Biochemist: The target is a cystatin domain-containing protein from Pseudomonadota.

Target sequence: MSNNNIPGGWTAFNFDLTPEAQKVFKEAVNLVGATYTPIAFATQVVAGTNYSFLSKVQAVVPNAQLRVVKVHIHQPLQGQPHITQIIDIQP

Starting minibinder: SEEEIEEAVEELAEQMVESLFKNGGDADLVMNQFFAAALKEVSSPKTRQDMLEFKKEFRNEFKENYDKKGLSRKEMKEFFKKKLKEFFEKFFNQ

A model of the two together, with the target as the first chain:
């Protein structure tokens, strides 16, 4: 069996946010009460595209602590991207 | 500080208005998201309970202003700013 495919299908994290990734993040991340700032992203080809964003997050309150999360977003072939999971990252 | 509160109020009011009109007037979505974020910043059980009571009052006033009065996007933003100022003075004013 000739199989040259890389398992998983996820790219490495890219710290240069492409315009397409920025648009996907902006369209999907509409959460009230916190500011999310993407730092890096990876993609996985499915029926559409899965995104994994490394993101800063800070609640919109005085003196809020800065946190880091992973935001997973699915961009279907047709339609709008949406958040599938937010994963807290602990030091 | 009062400047930090005013900045937070402006930013949150815009987030709330944007979310409300993008999501078809879903008040519960807006309220649940905001208070979930705010509750992460508070550990005291009493303060958490007081926030949940504030959320209930905020939601009731929202229904009066949005559902019954039919306020515009700009008027709803001013309503949110008023309520958020009350919220921050009560829970985040040191």
């Amino acid at each position: 069996m000739s199989n040259n495919n890389i398992p998983g299908g996820w790219t490495a994290f890219n710290f240069d946010l492409t315009p397409e990734a920025q648009k996907v993040f902006k369209e999907a991340v509409n959460l009230v009460g916190a500011t999310y700032t993407p730092i890096a992203f990876a993609t996985q080809v499915v029926a559409g595209t899965n995104y994994s964003f490394l993101s800063k997050v800070q609640a919109v309150v005085p003196n809020a602590q800065l946190r880091v999360v992973k935001v997973h977003i699915h961009q279907p072939l047709q339609g709008q991207p949406h958040i599938t999971q937010i994963i807290d990252i602990q030091p | 500080s009062e400047e930090e509160i005013e900045e937070a109020v402006e930013e949150l009011a815009e987030q709330m208005v944007e979310s409300l009109f993008k999501n078809g007037g879903d008040a519960d979505l807006v309220m649940n998201q905001f208070f979930a974020a705010a509750l992460k910043e508070v550990s005291s059980p009493k303060t958490r309970q007081d926030m949940l009571e504030f959320k209930k009052e905020f939601r009731n006033e929202f229904k009066e202003n949005y559902d019954k009065k039919g306020l515009s996007r700009k008027e709803m933003k001013e309503f949110f700013k008023k309520k958020l100022k009350e919220f921050f003075e009560k829970f985040f004013n040191q």

Structural biologist: The structures are modelled, so every effect on binding is a prediction rather than a measurement.

Biochemist: How would E4->H + E41->Y change the binder's engagement with the target?

Structural biologist: The pair weakens predicted engagement, so the starting design remains our template. Binder E41, on helix 2, rests against target A59, V61 and A64, while E4, on helix 1, grazes target P62 and N63. The mutant cannot be placed reliably, and neither mutation can be blamed alone.

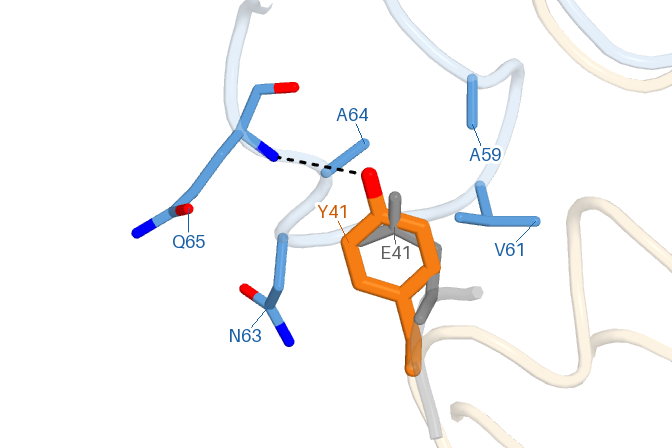
E41->Y, with the old side chain gray, the new one orange, and target A59, V61 and A64 blue. Throughout, dashed lines are the polar contacts of just the one model drawn; the text goes by what most predictions agree on, which may be fewer bonds.

Biochemist: In the model, does A37->H tighten or loosen the complex?

Structural biologist: It tightens the modelled complex greatly and becomes the template. On helix 2, alanine touches only target G33. Histidine reaches G33, A34 and Y36, and hydrogen-bonds to target Y36 and the V32 backbone. Its polar ring apparently more than repays a lost bond between binder E11 and target T35.

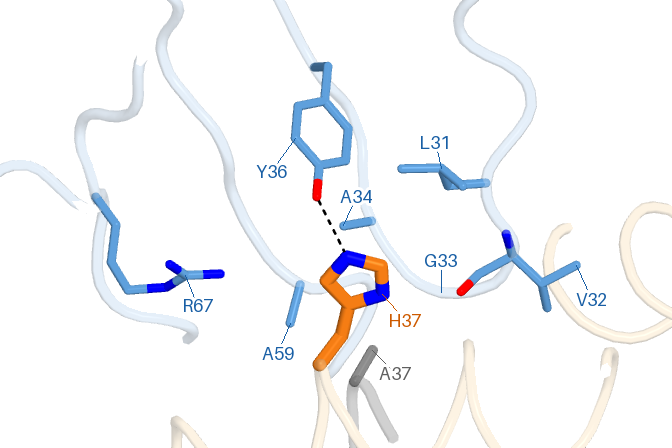
A37->H beside target V32, G33, A34 and Y36.

Biochemist: Is complex formation favoured or disfavoured by Q33->L?

Structural biologist: Strongly disfavoured, the model predicts. Binder Q33, on helix 2, lies against target L31 and V32 and hydrogen-bonds to the V32 backbone. Leucine's side chain cannot make that bond, a plausible cause, though the mutant's placement is uncertain.

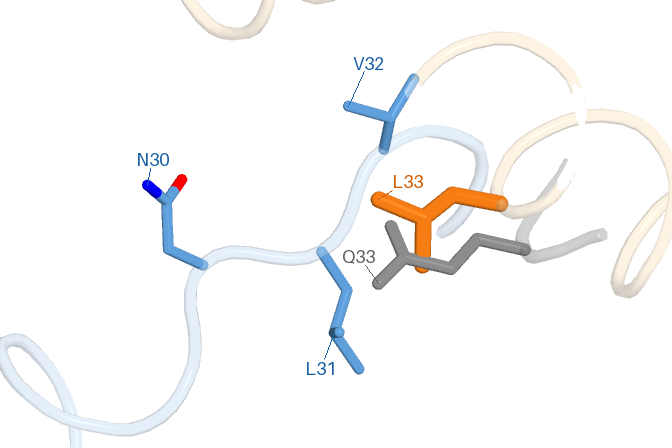
Q33->L beside target N30, L31 and V32.

Biochemist: How would L12->I + E41->N change engagement?

Structural biologist: They weaken it in the prediction. On helix 1, isoleucine keeps leucine's contact with target V60 but loses G33. The shorter asparagine merely brushes target R67, giving up glutamate's packing against A59, V61 and A64 and its hydrogen bond to the Q65 backbone. Either loss could matter.

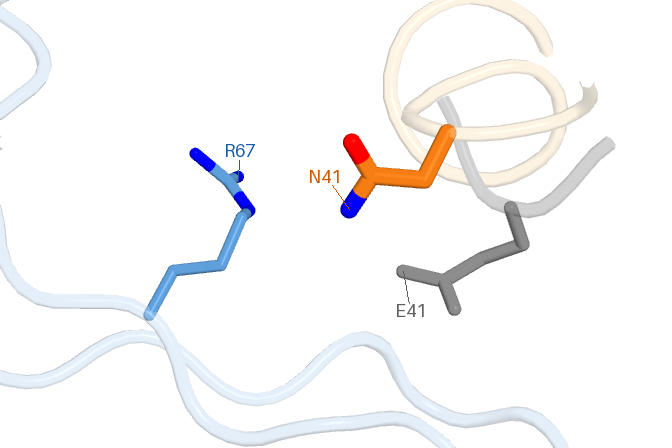
E41->N near target R67, with the old binder overlaid on the new pose.

Biochemist: Does H37->G tighten or loosen the complex?

Structural biologist: It loosens the modelled complex greatly, leaving no dependable pose. Glycine has no side chain to replace histidine's packing or its hydrogen bonds to target V32 and Y36, and it may also destabilize the helix.

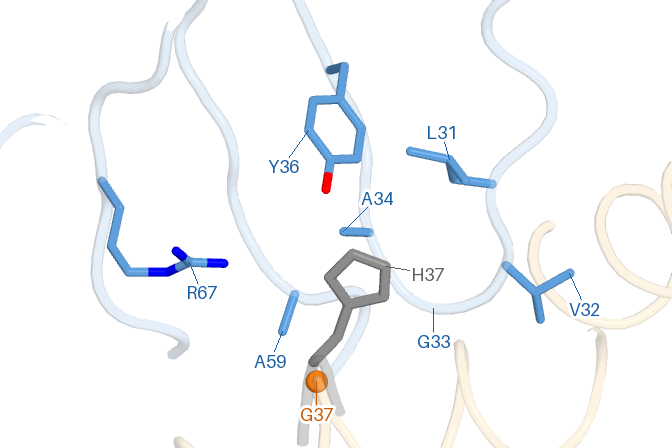
H37->G beside target V32, G33, A34 and Y36.

Biochemist: Is complex formation favoured or disfavoured by A36->Y?

Structural biologist: Favoured in the prediction, and this mutant becomes the template. The alanine, on helix 2, makes no consistent contact, whereas tyrosine skims target Y36, I86 and D88. Binder H37 also gains packing against target L31, so the benefit may be partly indirect.

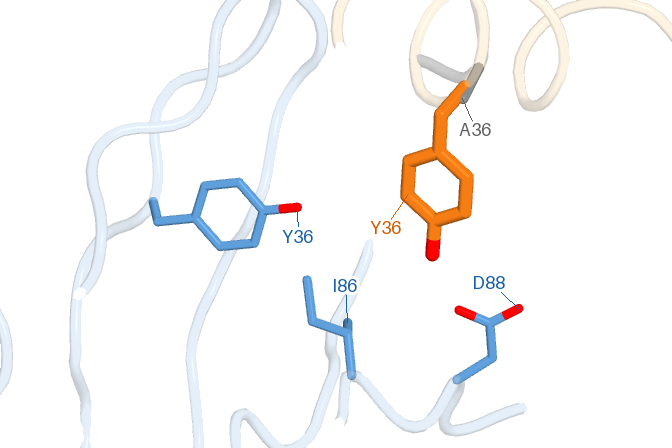
Binder A36->Y near target Y36, I86 and D88.

Biochemist: What would H37->I + E41->H do to engagement?

Structural biologist: They sharply weaken predicted engagement. In the template, these positions hydrogen-bond to target V32, Y36 and Q65. Isoleucine cannot reproduce histidine's bonds, but with two mutations and no trustworthy pose, the cause stays unresolved.

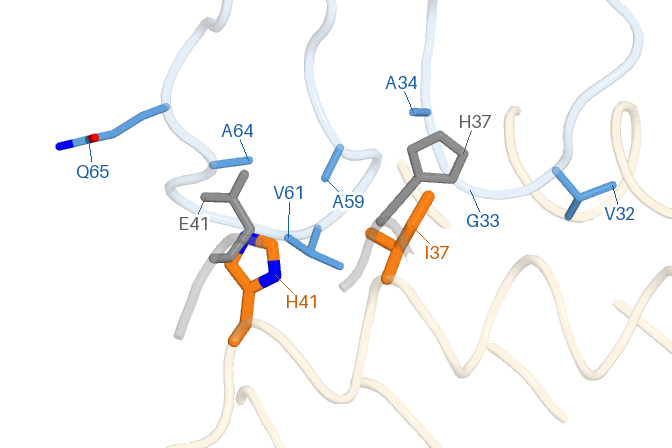
H37->I + E41->H beside target V32, G33, A59, V61 and Q65.

Biochemist: Does Q33->A tighten or loosen the complex?

Structural biologist: It loosens the computed complex considerably. Alanine scarcely reaches target L31 and V32 and loses the backbone hydrogen bond. Binder Q15 gains contact with target V32, apparently too little to compensate.

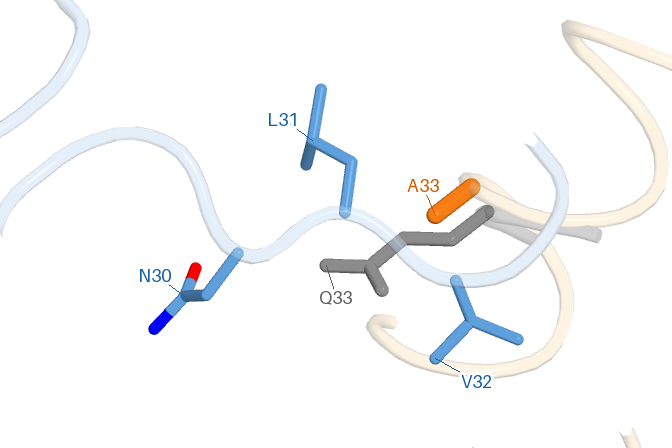
Q33->A beside target N30, L31 and V32.

Biochemist: Does H37->L favour or disfavour complex formation?

Structural biologist: It is predicted to disfavour formation heavily. Leucine offers bulk without the ring nitrogens that bond to target V32 and Y36. That is a chemical inference, since the model finds no convincing arrangement for this mutant.

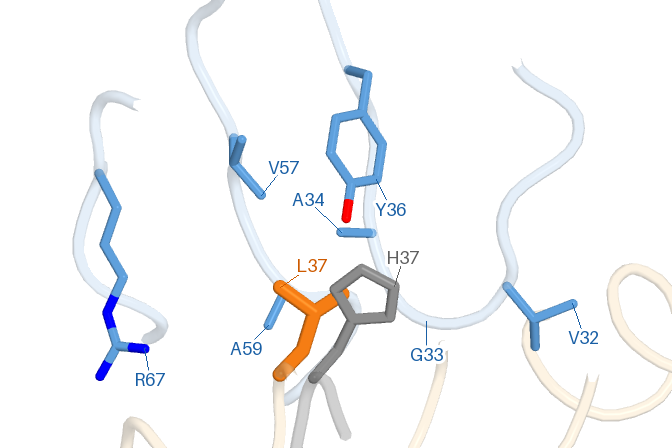
H37->L beside target V32, G33, A34 and Y36.

Biochemist: How would H37->M change engagement?

Structural biologist: It greatly weakens modelled engagement. Methionine fits against target G33, A34 and A59 but makes neither of histidine's hydrogen bonds, and binder K40 loses contacts with target Q65 and R67. New bonds from binder E11 and Q15 to target T35 and A34 do not rescue it.

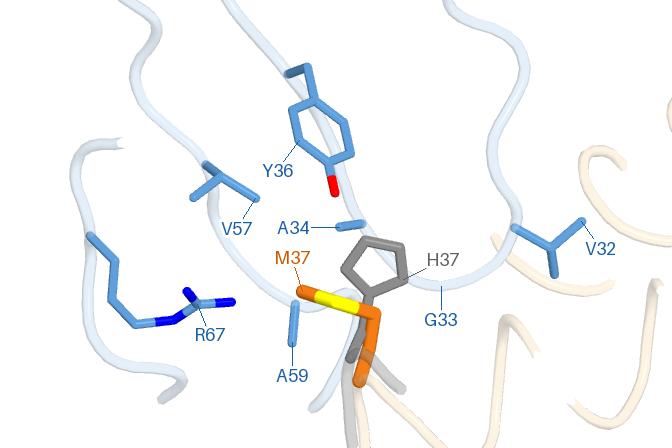
H37->M beside target G33, A34, Y36 and A59.

Biochemist: Does L12->A + F62->I tighten or loosen the complex?

Structural biologist: The pair tightens the modelled complex, and both mutations enter the template. Alanine keeps target V60 and releases G33. Meanwhile binder E4 gains a hydrogen bond to target N63, and binder I5 and A8 gain packing against target P62 and V61, respectively. A smaller residue may let helix 1 settle differently. Binder position 62, on helix 3, has no persistent target contact before or after, but could contribute indirectly.

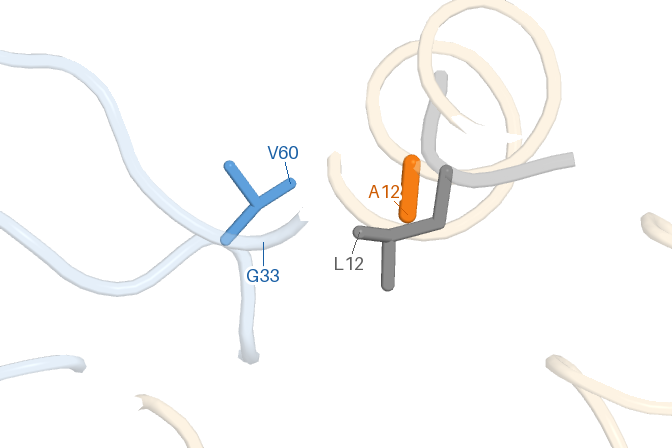
L12->A beside target G33 and V60.

Biochemist: Is complex formation favoured or disfavoured by F92->L?

Structural biologist: Neither; predicted formation is about the same, and the template keeps F92. This binder loop residue covers target V61 and P62, while leucine touches only V61. The ring's extra contact seems dispensable.

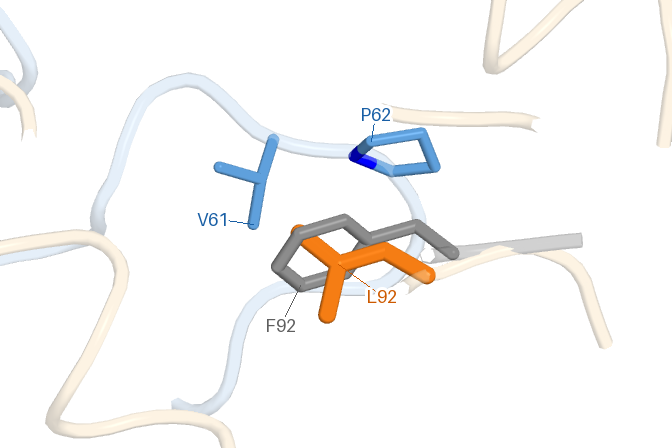
F92->L beside target V61 and P62.

Biochemist: How would H37->F alter engagement?

Structural biologist: It weakens predicted engagement severely. Phenylalanine retains histidine's packing partners and adds target V32 and A59, yet loses both hydrogen bonds. Binder K40 also stops packing against target R67. Even a well-packed ring appears insufficient without polar atoms.

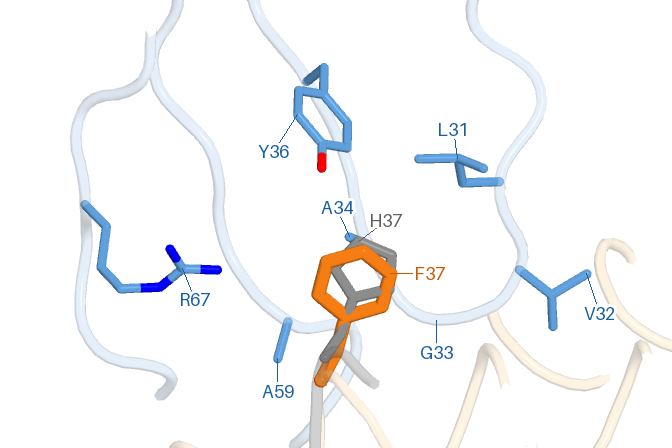
H37->F among target L31, V32, G33, A34, Y36 and A59.

Biochemist: Does Q33->I tighten or loosen the complex?

Structural biologist: It loosens the modelled complex greatly. Isoleucine still lies against target L31 and V32, but glutamine's hydrogen bond disappears, as does a backbone-to-backbone bond between binder F34 and target V32. Together with leucine and alanine, this suggests the amide is what matters.

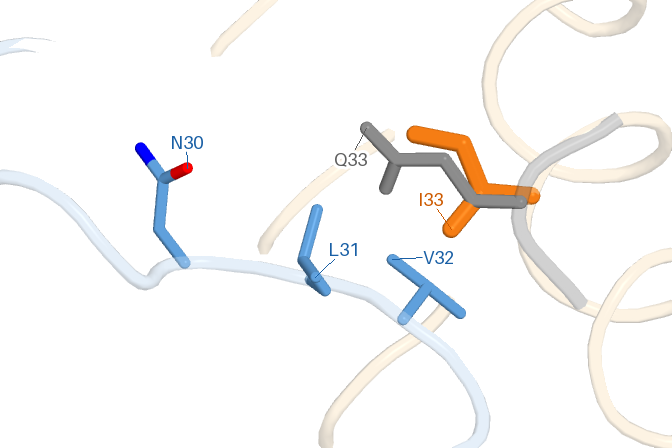
Q33->I beside target N30, L31 and V32.

Biochemist: Is formation favoured or disfavoured by F92->Y + Q94->S?

Structural biologist: Neither; computed formation is essentially unaffected, so the template stays. Tyrosine covers target V61 and P62 as phenylalanine does, and serine at the binder's tail loses only a glancing contact with target N63. Binder E41 trades packing against target A59 for Q65.

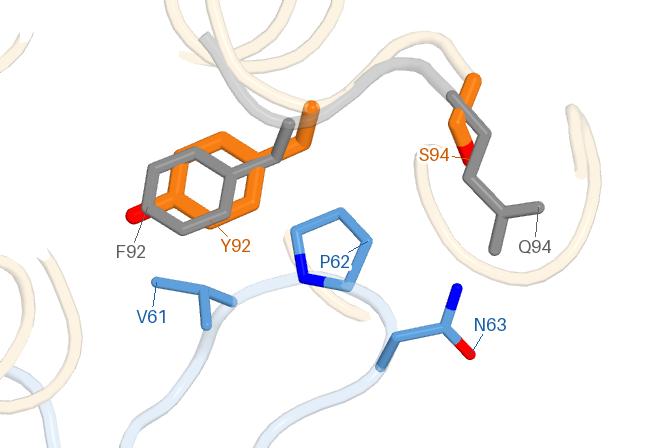
F92->Y + Q94->S near target V61, P62 and N63.

Biochemist: How would E11->F + Q15->I change engagement?

Structural biologist: They weaken it in the model. These helix 1 positions still touch target V60 and V32, but lose hydrogen bonds to target T35 and the G33 and A34 backbone. Binder E4, A8 and A12 lose contacts too. The polar pair may hold the helix in place, though their separate contributions are unknown.

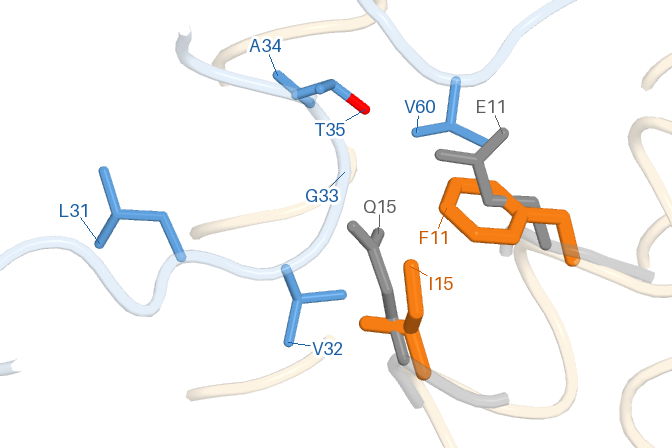
E11->F + Q15->I beside target V32, G33, A34, T35 and V60.

Biochemist: Which design is best overall?

Structural biologist: The template carrying L12->A + A36->Y + A37->H + F62->I, predicted to bind far better than the start, with a confidently modelled interface.

Its sequence: SEEEIEEAVEEAAEQMVESLFKNGGDADLVMNQFFYHALKEVSSPKTRQDMLEFKKEFRNEIKENYDKKGLSRKEMKEFFKKKLKEFFEKFFNQ

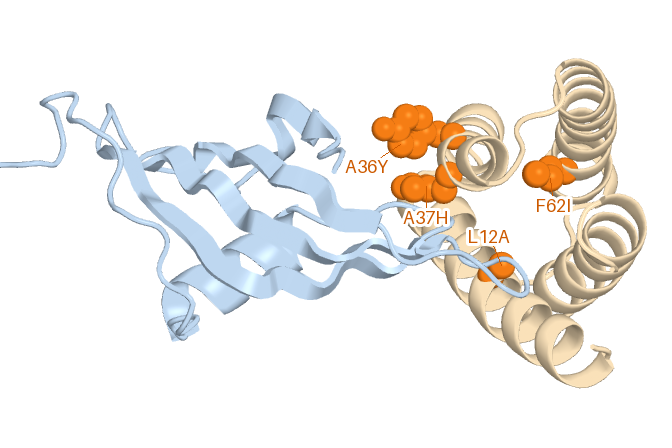
The whole final complex, with the target pale blue, the binder pale orange, and side chains that differ from the start as orange spheres.

Biochemist: What does this target want from a binder?

Structural biologist: The predictions favour hydrogen bonds to the target stretch from V32 to Y36, especially its backbone, surrounded by close packing. On the binder, that means histidine at 37 and glutamine at 33. Small or hydrophobic replacements at either fare far worse, even when packing survives. Tyrosine is preferred over alanine at binder position 36.

The predictions also support keeping binder E11, Q15 and E41 as polar partners, and alanine at 12 together with isoleucine at 62, though that evidence comes from paired mutations. Target V61 and P62 take hydrophobic cover from binder F88 and F92, with leucine or tyrosine tolerated at 92. Above all, avoid trading the central hydrogen bonds for hydrophobic bulk.